# Substitutions in a nanobody against a bacterial coiled coil protein

The surface covered by the starting nanobody lay on the helices of a bacterial coiled coil domain-containing protein. It mixed hydrophobic side chains with charged lysine, arginine and glutamate residues and a stretch of small residues. Every structure and outcome described here was computed, and none was measured.

Target sequence: MTEKRDAYVDKFKAELDRLNAKISEMEAKARSATADAKIKYENELTQLRQKRDEAKKKLDEVRDSSGDAWQDLKGGFERSWESFSTAVGKAVERFK

Starting nanobody: QVQLVESGGGSVQAGGSLRLSCAASGYTDLIITMGWFRQAPGKEREGVAALLTRFGETYYADSVKGRFTVSLDNAKNTVYLQMNSLKPEDTALYYCAAALAPGSNPLEPEKYSYWGQGTQVTVSA

Computed backbone of the complex, before any changes:
Amino acid sequence: MTEKRDAYVDKFKAELDRLNAKISEMEAKARSATADAKIKYENELTQLRQKRDEAKKKLDEVRDSSGDAWQDLKGGFERSWESFSTAVGKAVERFK
Amino acid sequence: QVQLVESGGGSVQAGGSLRLSCAASGYTDLIITMGWFRQAPGKEREGVAALLTRFGETYYADSVKGRFTVSLDNAKNTVYLQMNSLKPEDTALYYCAAALAPGSNPLEPEKYSYWGQGTQVTVSA
């Protein structure tokens, strides 16, 4: 029970770190952009950070739950994760 | 965008084998789940096999267990479905699908956001 929850959380903590590294790469590109492009990049980065923070909050709620409650919390996390990962994928293409 | 292209479909006699391939492109390293689905004429699309790409877990419909194997080649971003001991009941249009998040049942088609065009498998008696 707790072991399965902990394994689930550990897998997605690792995935969160991987997607954060992609955000960091995009932050570096934004620093070298023209003024006009920089405004668009920073707006997108702000949205990415907000989506990341929401997914992280939901993952922490899964981690901090007890008993079988974490199964009920997975749905909210998975929706937040899909929103975050989709936004990262779209942003990676724009920052190329 | 994730783009999926199936290949390997065809006609085979009962008892034969086919190997389907699904090449993924786009932001493939964001994929969490890949699945194979099939739809026969007049039937609903059904899950056949699925793989959690970064976690190594596989899942199969009861009707194909022991006969079909799903696998992933990370270097080629390609998922395979090895279909052995084929039966006429396996005749269908086979689809590859991908999801960027896990779901409670990886064989549910509604959990998948990206779909291939389908490849026809025909098994004659």
């Amino acid at each position: 029970m707790t072991e399965k929850r902990d394994a689930y959380v550990d897998k997605f903590k690792a995935e969160l770190d991987r997607l954060n590294a992609k955000i960091s790469e995009m932050e570096a590109k934004a620093r070298s952009a023209t003024a006009d492009a920089k405004i668009k990049y920073e707006n997108e980065l702000t949205q990415l950070r907000q989506k990341r923070d929401e997914a992280k909050k939901k993952l922490d709620e899964v981690r901090d739950s007890s008993g079988d409650a974490w199964q009920d919390l997975k749905g909210g996390f998975e929706r937040s994760w899909e929103s975050f990962s989709t936004a990262v994928g779209k942003a990676v293409e724009r920052f190329k | 965008q994730v783009q999926l292209v199936e290949s390997g479909g065809g006609s085979v006699q009962a008892g034969g084998s086919l190997r389907l391939s699904c090449a993924a492109s786009g932001y493939t390293d964001l994929i969490i789940t890949m699945g194979w689905f099939r739809q026969a004429p007049g039937k609903e699309r059904e899950g056949v096999a699925a793989l959690l790409t970064r976690f190594g877990e596989t899942y199969y419909a009861d009707s194909v267990k022991g006969r079909f194997t799903v696998s992933l080649d990370n270097a080629k971003n390609t998922v395979y479905l090895q279909m052995n001991s084929l039966k006429p009941e396996d005749t269908a249009l086979y689809y590859c699908a991908a999801a960027l998040a896990p779901g409670s049942n990886p064989l549910e088609p509604e959990k998948y956001s990206y779909w291939g065009q389908g490849t026809q498998v025909t098994v004659s008696a």

Residues were numbered sequentially along each chain, without an antibody numbering scheme. In the starting model, the binder's CDR1 loop placed Y27 against target G89 and E93, D29 against R18 and K22, L30 against L19, and I32 against F12. From CDR2, R54, F55 and E57 covered the target region spanning K11 to R18. From CDR3, L100, A101, P102 and S113 met target F12, E78, E82, S85 and T86.

Each variant was compared with the parent sequence, meaning the best design up to that point.

## Y27W and D29F

Combining Y27W and D29F in CDR1 was predicted to impair binding. Binder Y27 had rested against target G89 and E93, while D29 formed salt bridges with R18 and K22. The variant could not be placed on the target with confidence, so its new contacts were unknown. Losing the negative charge was a plausible cause, but the pair did not separate this from the effect of the larger ring at position 27.

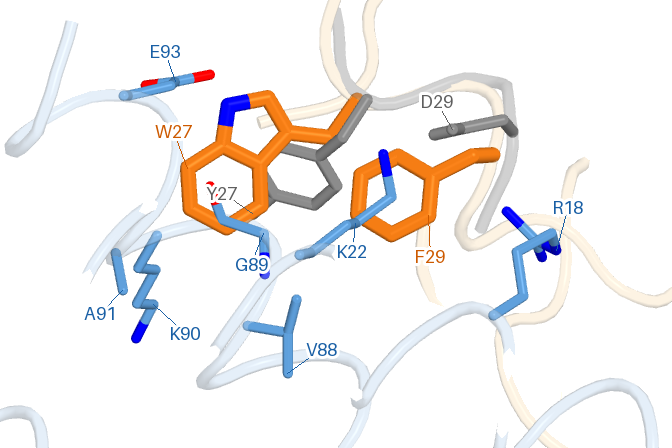
Y27W and D29F near target R18, K22, G89 and E93, with old side chains in gray, new ones in orange and target residues in blue. The close-ups each come from a single predicted structure, whose polar contacts are dashed; a bond that most other predictions lack is treated as absent in the text.

## D29F

With D29F alone, predicted affinity decreased. Besides its salt bridges, binder D29 had a backbone-mediated hydrogen bond with target R18. Phenylalanine offers no charge to pair with R18 and K22, and the model found no reliable binding position for it. This substitution was therefore sufficient for a loss without any change at position 27.

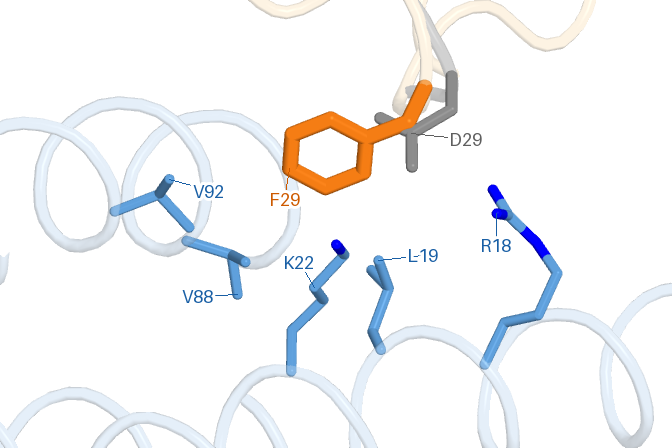
D29F beside target R18, L19 and K22.

## L30V and F55M

The pair L30V and F55M was disfavored by the calculation. Binder L30 had lain against target L19, and F55 against K11 and F12, but the variant's placement was uncertain. Valine shortens the reach of leucine, and methionine replaces a flat ring with a flexible chain. Either could have loosened the packing even though both residues remained hydrophobic.

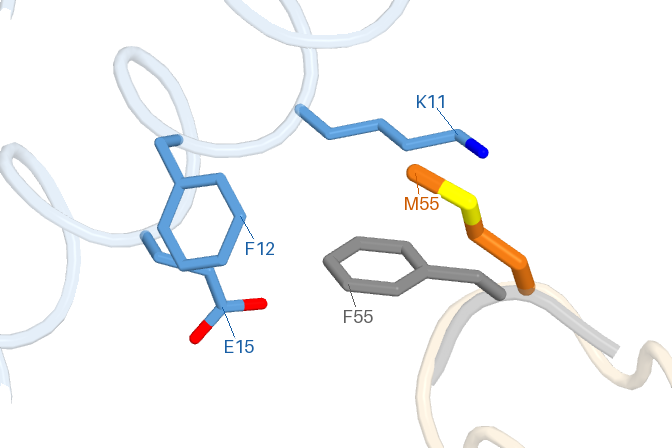
F55M next to target K11, F12 and E15.

## L100F and A101P

When L100F and A101P were introduced into CDR3, the modelled interface deteriorated. Binder L100 had touched target T86 and made a backbone hydrogen bond with S85, while A101 sat against E82. No dependable complex emerged. The added ring may have crowded the helix, or proline may have constrained the loop in an unsuitable shape.

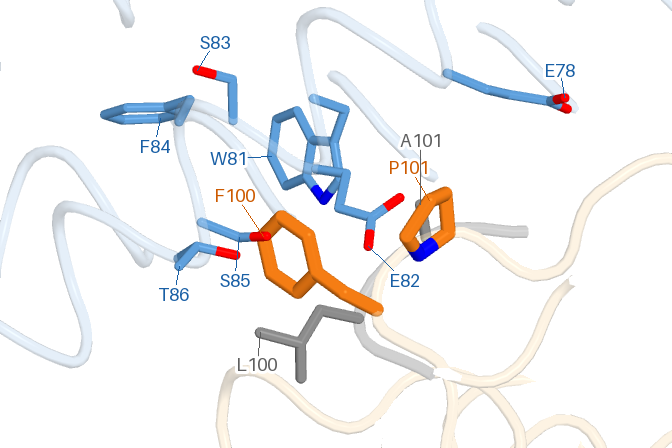
L100F and A101P near target W81, E82, S85 and T86.

## I32V

The CDR1 substitution I32V lowered predicted affinity. Binder I32 had packed against the ring of target F12, and with valine the model no longer settled on a clear arrangement. Valine keeps the branching of isoleucine but is one carbon shorter, which suggested that the full reach of the side chain mattered at this hydrophobic contact.

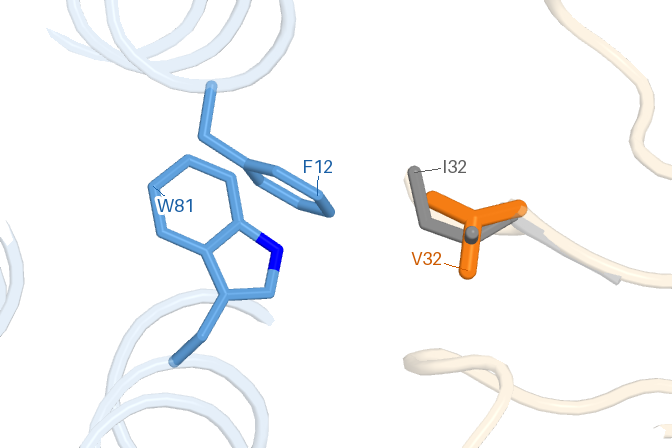
I32V with target F12 and W81.

## L100H and A101H

Placing histidines side by side, through L100H and A101H, was predicted to impair binding. The parent's leucine and alanine had offered nonpolar surfaces to target T86 and E82, whereas the variant gave no trustworthy contacts. Polar rings may have fitted poorly so close to the helix, although neither substitution could be blamed individually.

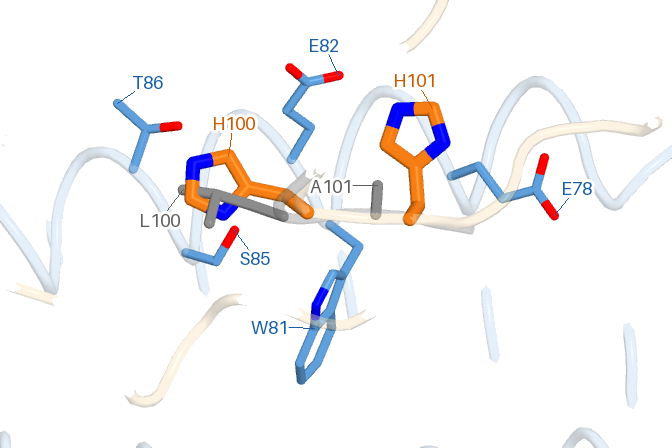
L100H and A101H facing target E82, S85 and T86.

## L100N and P102M

For L100N with P102M, the modelled interface deteriorated. Binder L100 had engaged target S85 and T86, and P102 had nestled against F12 and E78. The variant's binding mode remained unresolved. Asparagine removes hydrophobic surface and methionine releases the backbone restraint of proline, so poorer packing and a looser loop were both possible explanations.

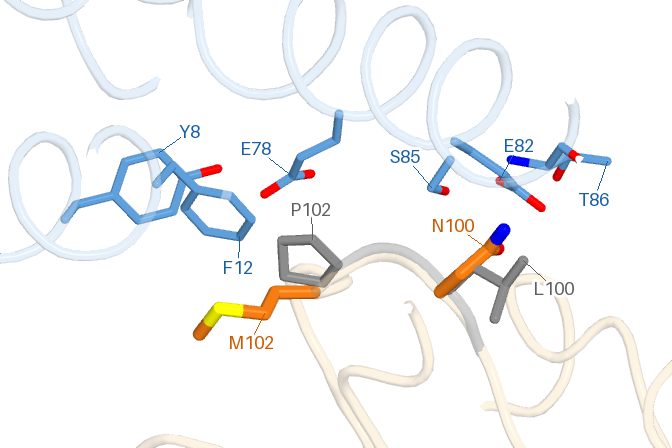
L100N and P102M among target F12, E78, S85 and T86.

## P102R

On its own, P102R was disfavored by the calculation. An arginine in the binder might in principle pair with target E78, but no convincing complex was obtained to support that. The parent's proline had also touched target F12, and its compact, rigid ring probably suited this partly hydrophobic spot better than a long, charged chain.

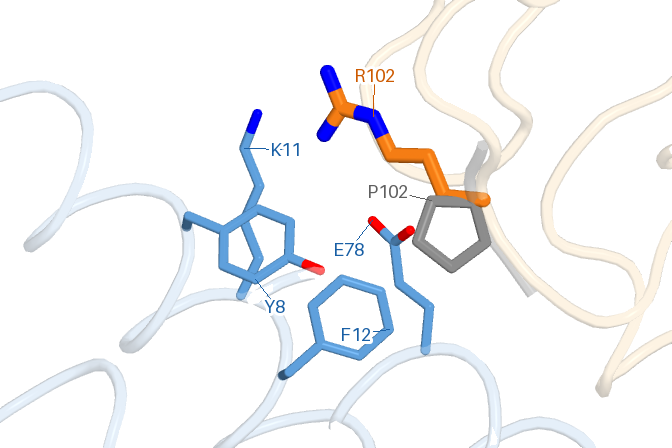
P102R near target Y8, K11, F12 and E78.

## E57D and G103T

Together, E57D in CDR2 and G103T in CDR3 left predicted affinity essentially unchanged. The shorter aspartate kept the salt bridge that binder E57 had made with target K11, and T103 only grazed target E78, as glycine had. Elsewhere, binder R54 lost its packing against target E15. Either acidic residue appeared able to serve K11, but with no net gain the parent sequence was retained.

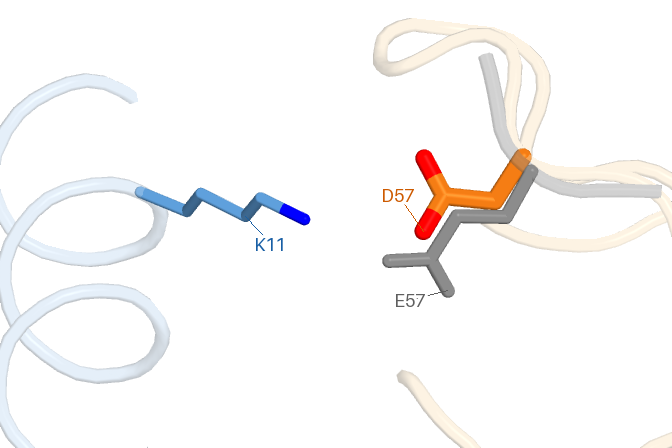
E57D opposite target K11.

## L30F and A101L

Enlarging two binder side chains with L30F and A101L decreased predicted affinity. The original residues had contacted target L19 and E82, respectively, and the model could not locate the variant reliably. Extra hydrophobic bulk helps only where there is room for it, and at least one of these sites may have lacked that room.

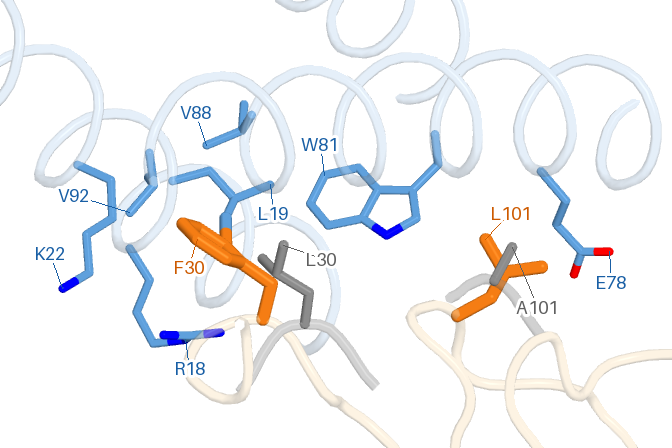
L30F and A101L near target L19, K22, E78 and W81.

## L100M and G103T

The combination of L100M and G103T was predicted to impair binding. Binder L100 had met target S85 and T86, while G103 only brushed E78. The new contacts could not be established. Because G103T had already appeared in a neutral variant, suspicion fell more on the unbranched methionine, though this pair did not isolate it.

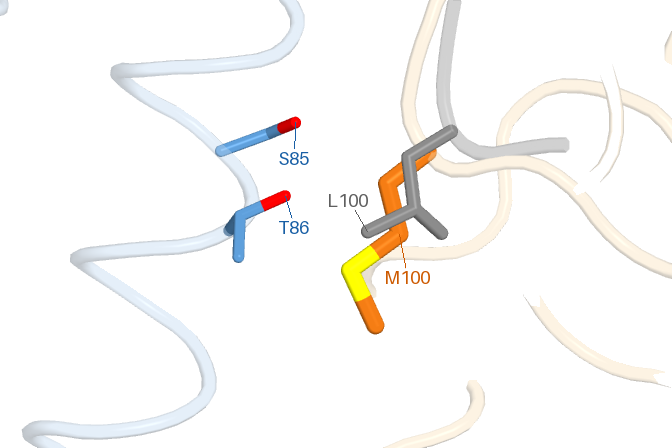
L100M alongside target S85 and T86.

## Y27H and F55I

With Y27H and F55I, the modelled interface deteriorated. Both replaced a large aromatic side chain of the binder with something smaller, Y27 having covered target G89 and E93, and F55 having covered K11 and F12. The complex was too uncertain to interpret, but reduced contact area at either site could have accounted for the loss.

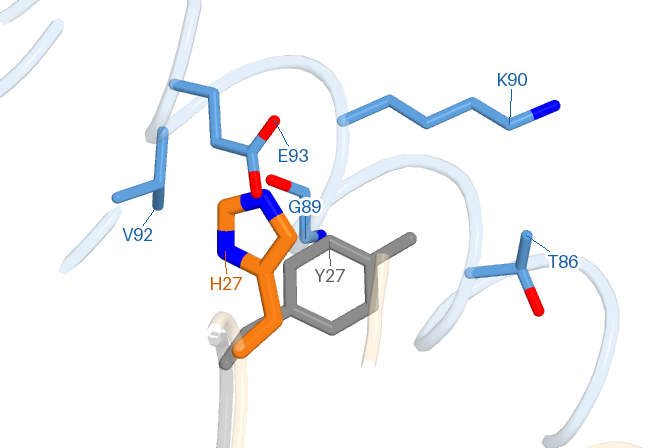
Y27H near target T86, G89, K90 and E93.

## D29A

Trimming the binder's aspartate with D29A was disfavored by the calculation. Alanine cannot form the parent's salt bridges with target R18 and K22, and the model gave it no well-defined placement. Since a small and a large uncharged residue had now each lowered predicted affinity here, the missing carboxylate was a likelier explanation than crowding.

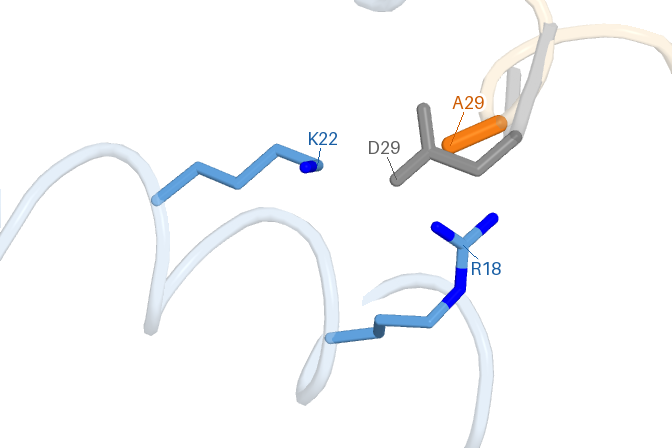
D29A opposite target R18 and K22.

## A99I and G103T

When A99I was paired with G103T in CDR3, predicted affinity increased greatly. Binder A99 had made no consistent contact with the target, whereas I99 packed against E82. A glutamate has nonpolar carbons beneath its charged tip, and these can support such packing. T103 still made only glancing contact with target E78.

The new contact pointed toward I99 as the main contributor, but A99I was never tested alone, and threonine could have helped by shaping the loop. Both substitutions were carried into the new parent sequence. Nearby packing shifted as well, with binder L30 now against target K22 and V88, F55 also reaching E15, and P102 also reaching W81.

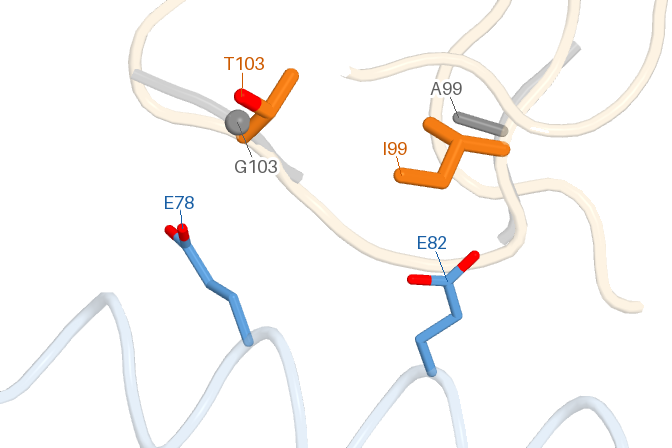
A99I and G103T beside target E78 and E82.

## L30K and R54T

Relative to this new parent, L30K with R54T was predicted to impair binding severely. Binder L30 had packed against target K22 and V88. R54 had lain along target E15 and R18, forming a salt bridge with E15 while sitting close to the like charge of R18. No credible complex was found for the variant. Threonine would relieve that repulsion but forfeit the salt bridge, while lysine would bring a positive charge toward K22, so either substitution could have been costly.

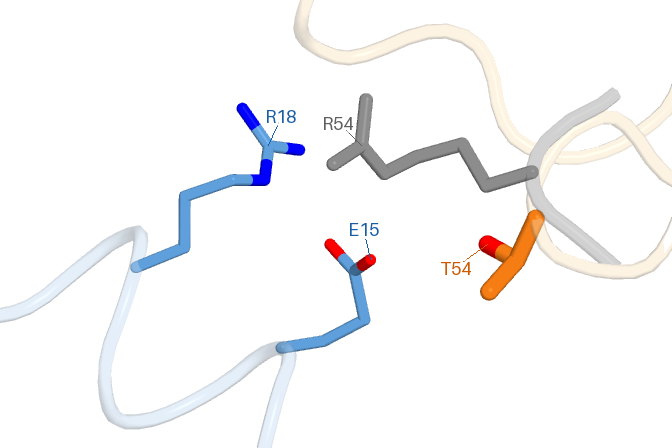
R54T next to target E15 and R18.

## F55W and L100N

After F55W and L100N, the modelled interface deteriorated sharply. In the parent, binder F55 had fitted against target K11, F12 and E15, and L100 against S85 and T86. The variant's orientation on the target was undetermined. Tryptophan may have been too large, or asparagine too polar. L100N had also appeared in an earlier disfavored pair, but was never examined by itself.

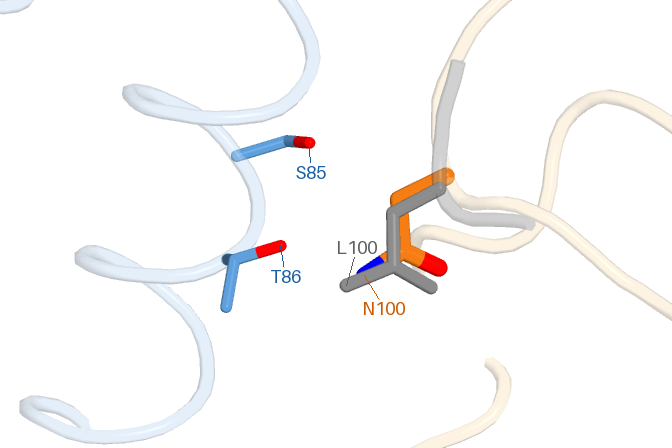
L100N near target S85 and T86.

## I99S and P102I

The CDR3 pair I99S and P102I was strongly disfavored by the calculation. Binder I99 had contacted target E82, and P102 had rested against F12, E78 and W81. Without a reliable model of the variant, the cause could only be inferred. Serine lacks the bulk of I99, while isoleucine at position 102, like methionine and arginine before it, lacks the backbone restraint of proline.

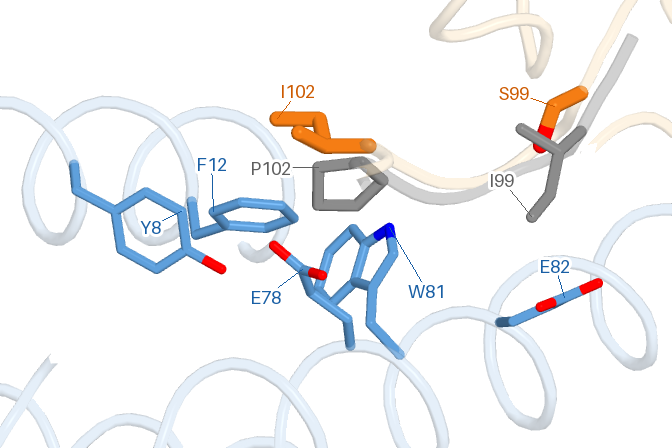
I99S and P102I near target F12, E78, W81 and E82.

## L100I

The single substitution L100I caused a large decrease in predicted affinity. Binder L100 had packed against target S85 and T86 and made a backbone hydrogen bond with S85, but isoleucine yielded no secure placement. These residues share a size and differ in where they branch. With the phenylalanine, histidine, asparagine and methionine variants also disfavored, the result suggested a need for the particular shape of leucine.

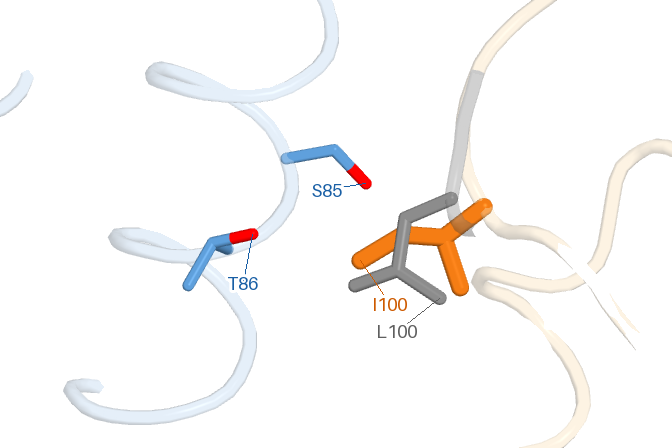
L100I against target S85 and T86.

## Y27W

With Y27W alone, the modelled interface improved. In the parent, binder Y27 had packed only against target G89. W27 kept that contact, extended over T86, K90 and E93, and formed a hydrogen bond with E93. Glycine leaves an open patch on a helix, which probably let the broad indole ring lie close to it.

The substitution was carried forward. Its earlier appearance in a disfavored pair was consistent with D29F having masked a benefit, although the parent sequence had also changed since then.

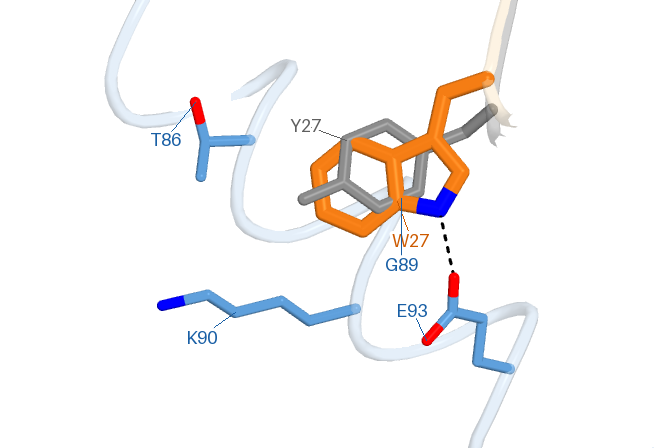
Y27W beside target T86, G89, K90 and E93.

## The resulting design

The best design overall carried Y27W, A99I and G103T. It was strongly favored over the starting nanobody by the calculation, and its interface was predicted with confidence.

Final sequence: QVQLVESGGGSVQAGGSLRLSCAASGWTDLIITMGWFRQAPGKEREGVAALLTRFGETYYADSVKGRFTVSLDNAKNTVYLQMNSLKPEDTALYYCAAILAPTSNPLEPEKYSYWGQGTQVTVSA

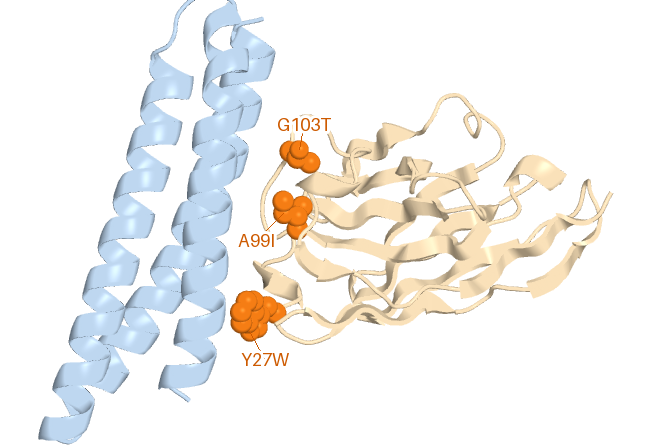
The whole final complex, with the target in pale blue, the binder in pale orange and the side chains that differ from the start as orange spheres.

## What the predictions favored on this target

The predictions favored closely fitted hydrophobic residues at the center of the site. Binder I32, F55 and P102 gathered around target F12, and single substitutions supported keeping isoleucine at 32 and proline at 102. Along the target's E82 to S85 stretch, the favored arrangement was I99 and A101 against E82, with leucine specifically at 100 against S85. The gain associated with I99 was seen only together with T103.

A broad aromatic ring able to hydrogen bond was favored at binder position 27, over target G89 and beside E93. Position 29 called for a negative charge facing R18 and K22. The best model also kept binder R54 paired with target E15, an acidic residue at 57 paired with K11, and L30 against V88, along with hydrogen bonds from S104 to E78 and from S113 to E82. Evidence for the side chains at 30, 54, 55, 57 and 101 came only from paired substitutions and was less certain.

The calculations argued against removing the charge at 29, shortening I32, replacing P102 or reshaping L100, even conservatively. Added bulk was favored where it extended packing onto neighboring target surface while leaving those contacts in place.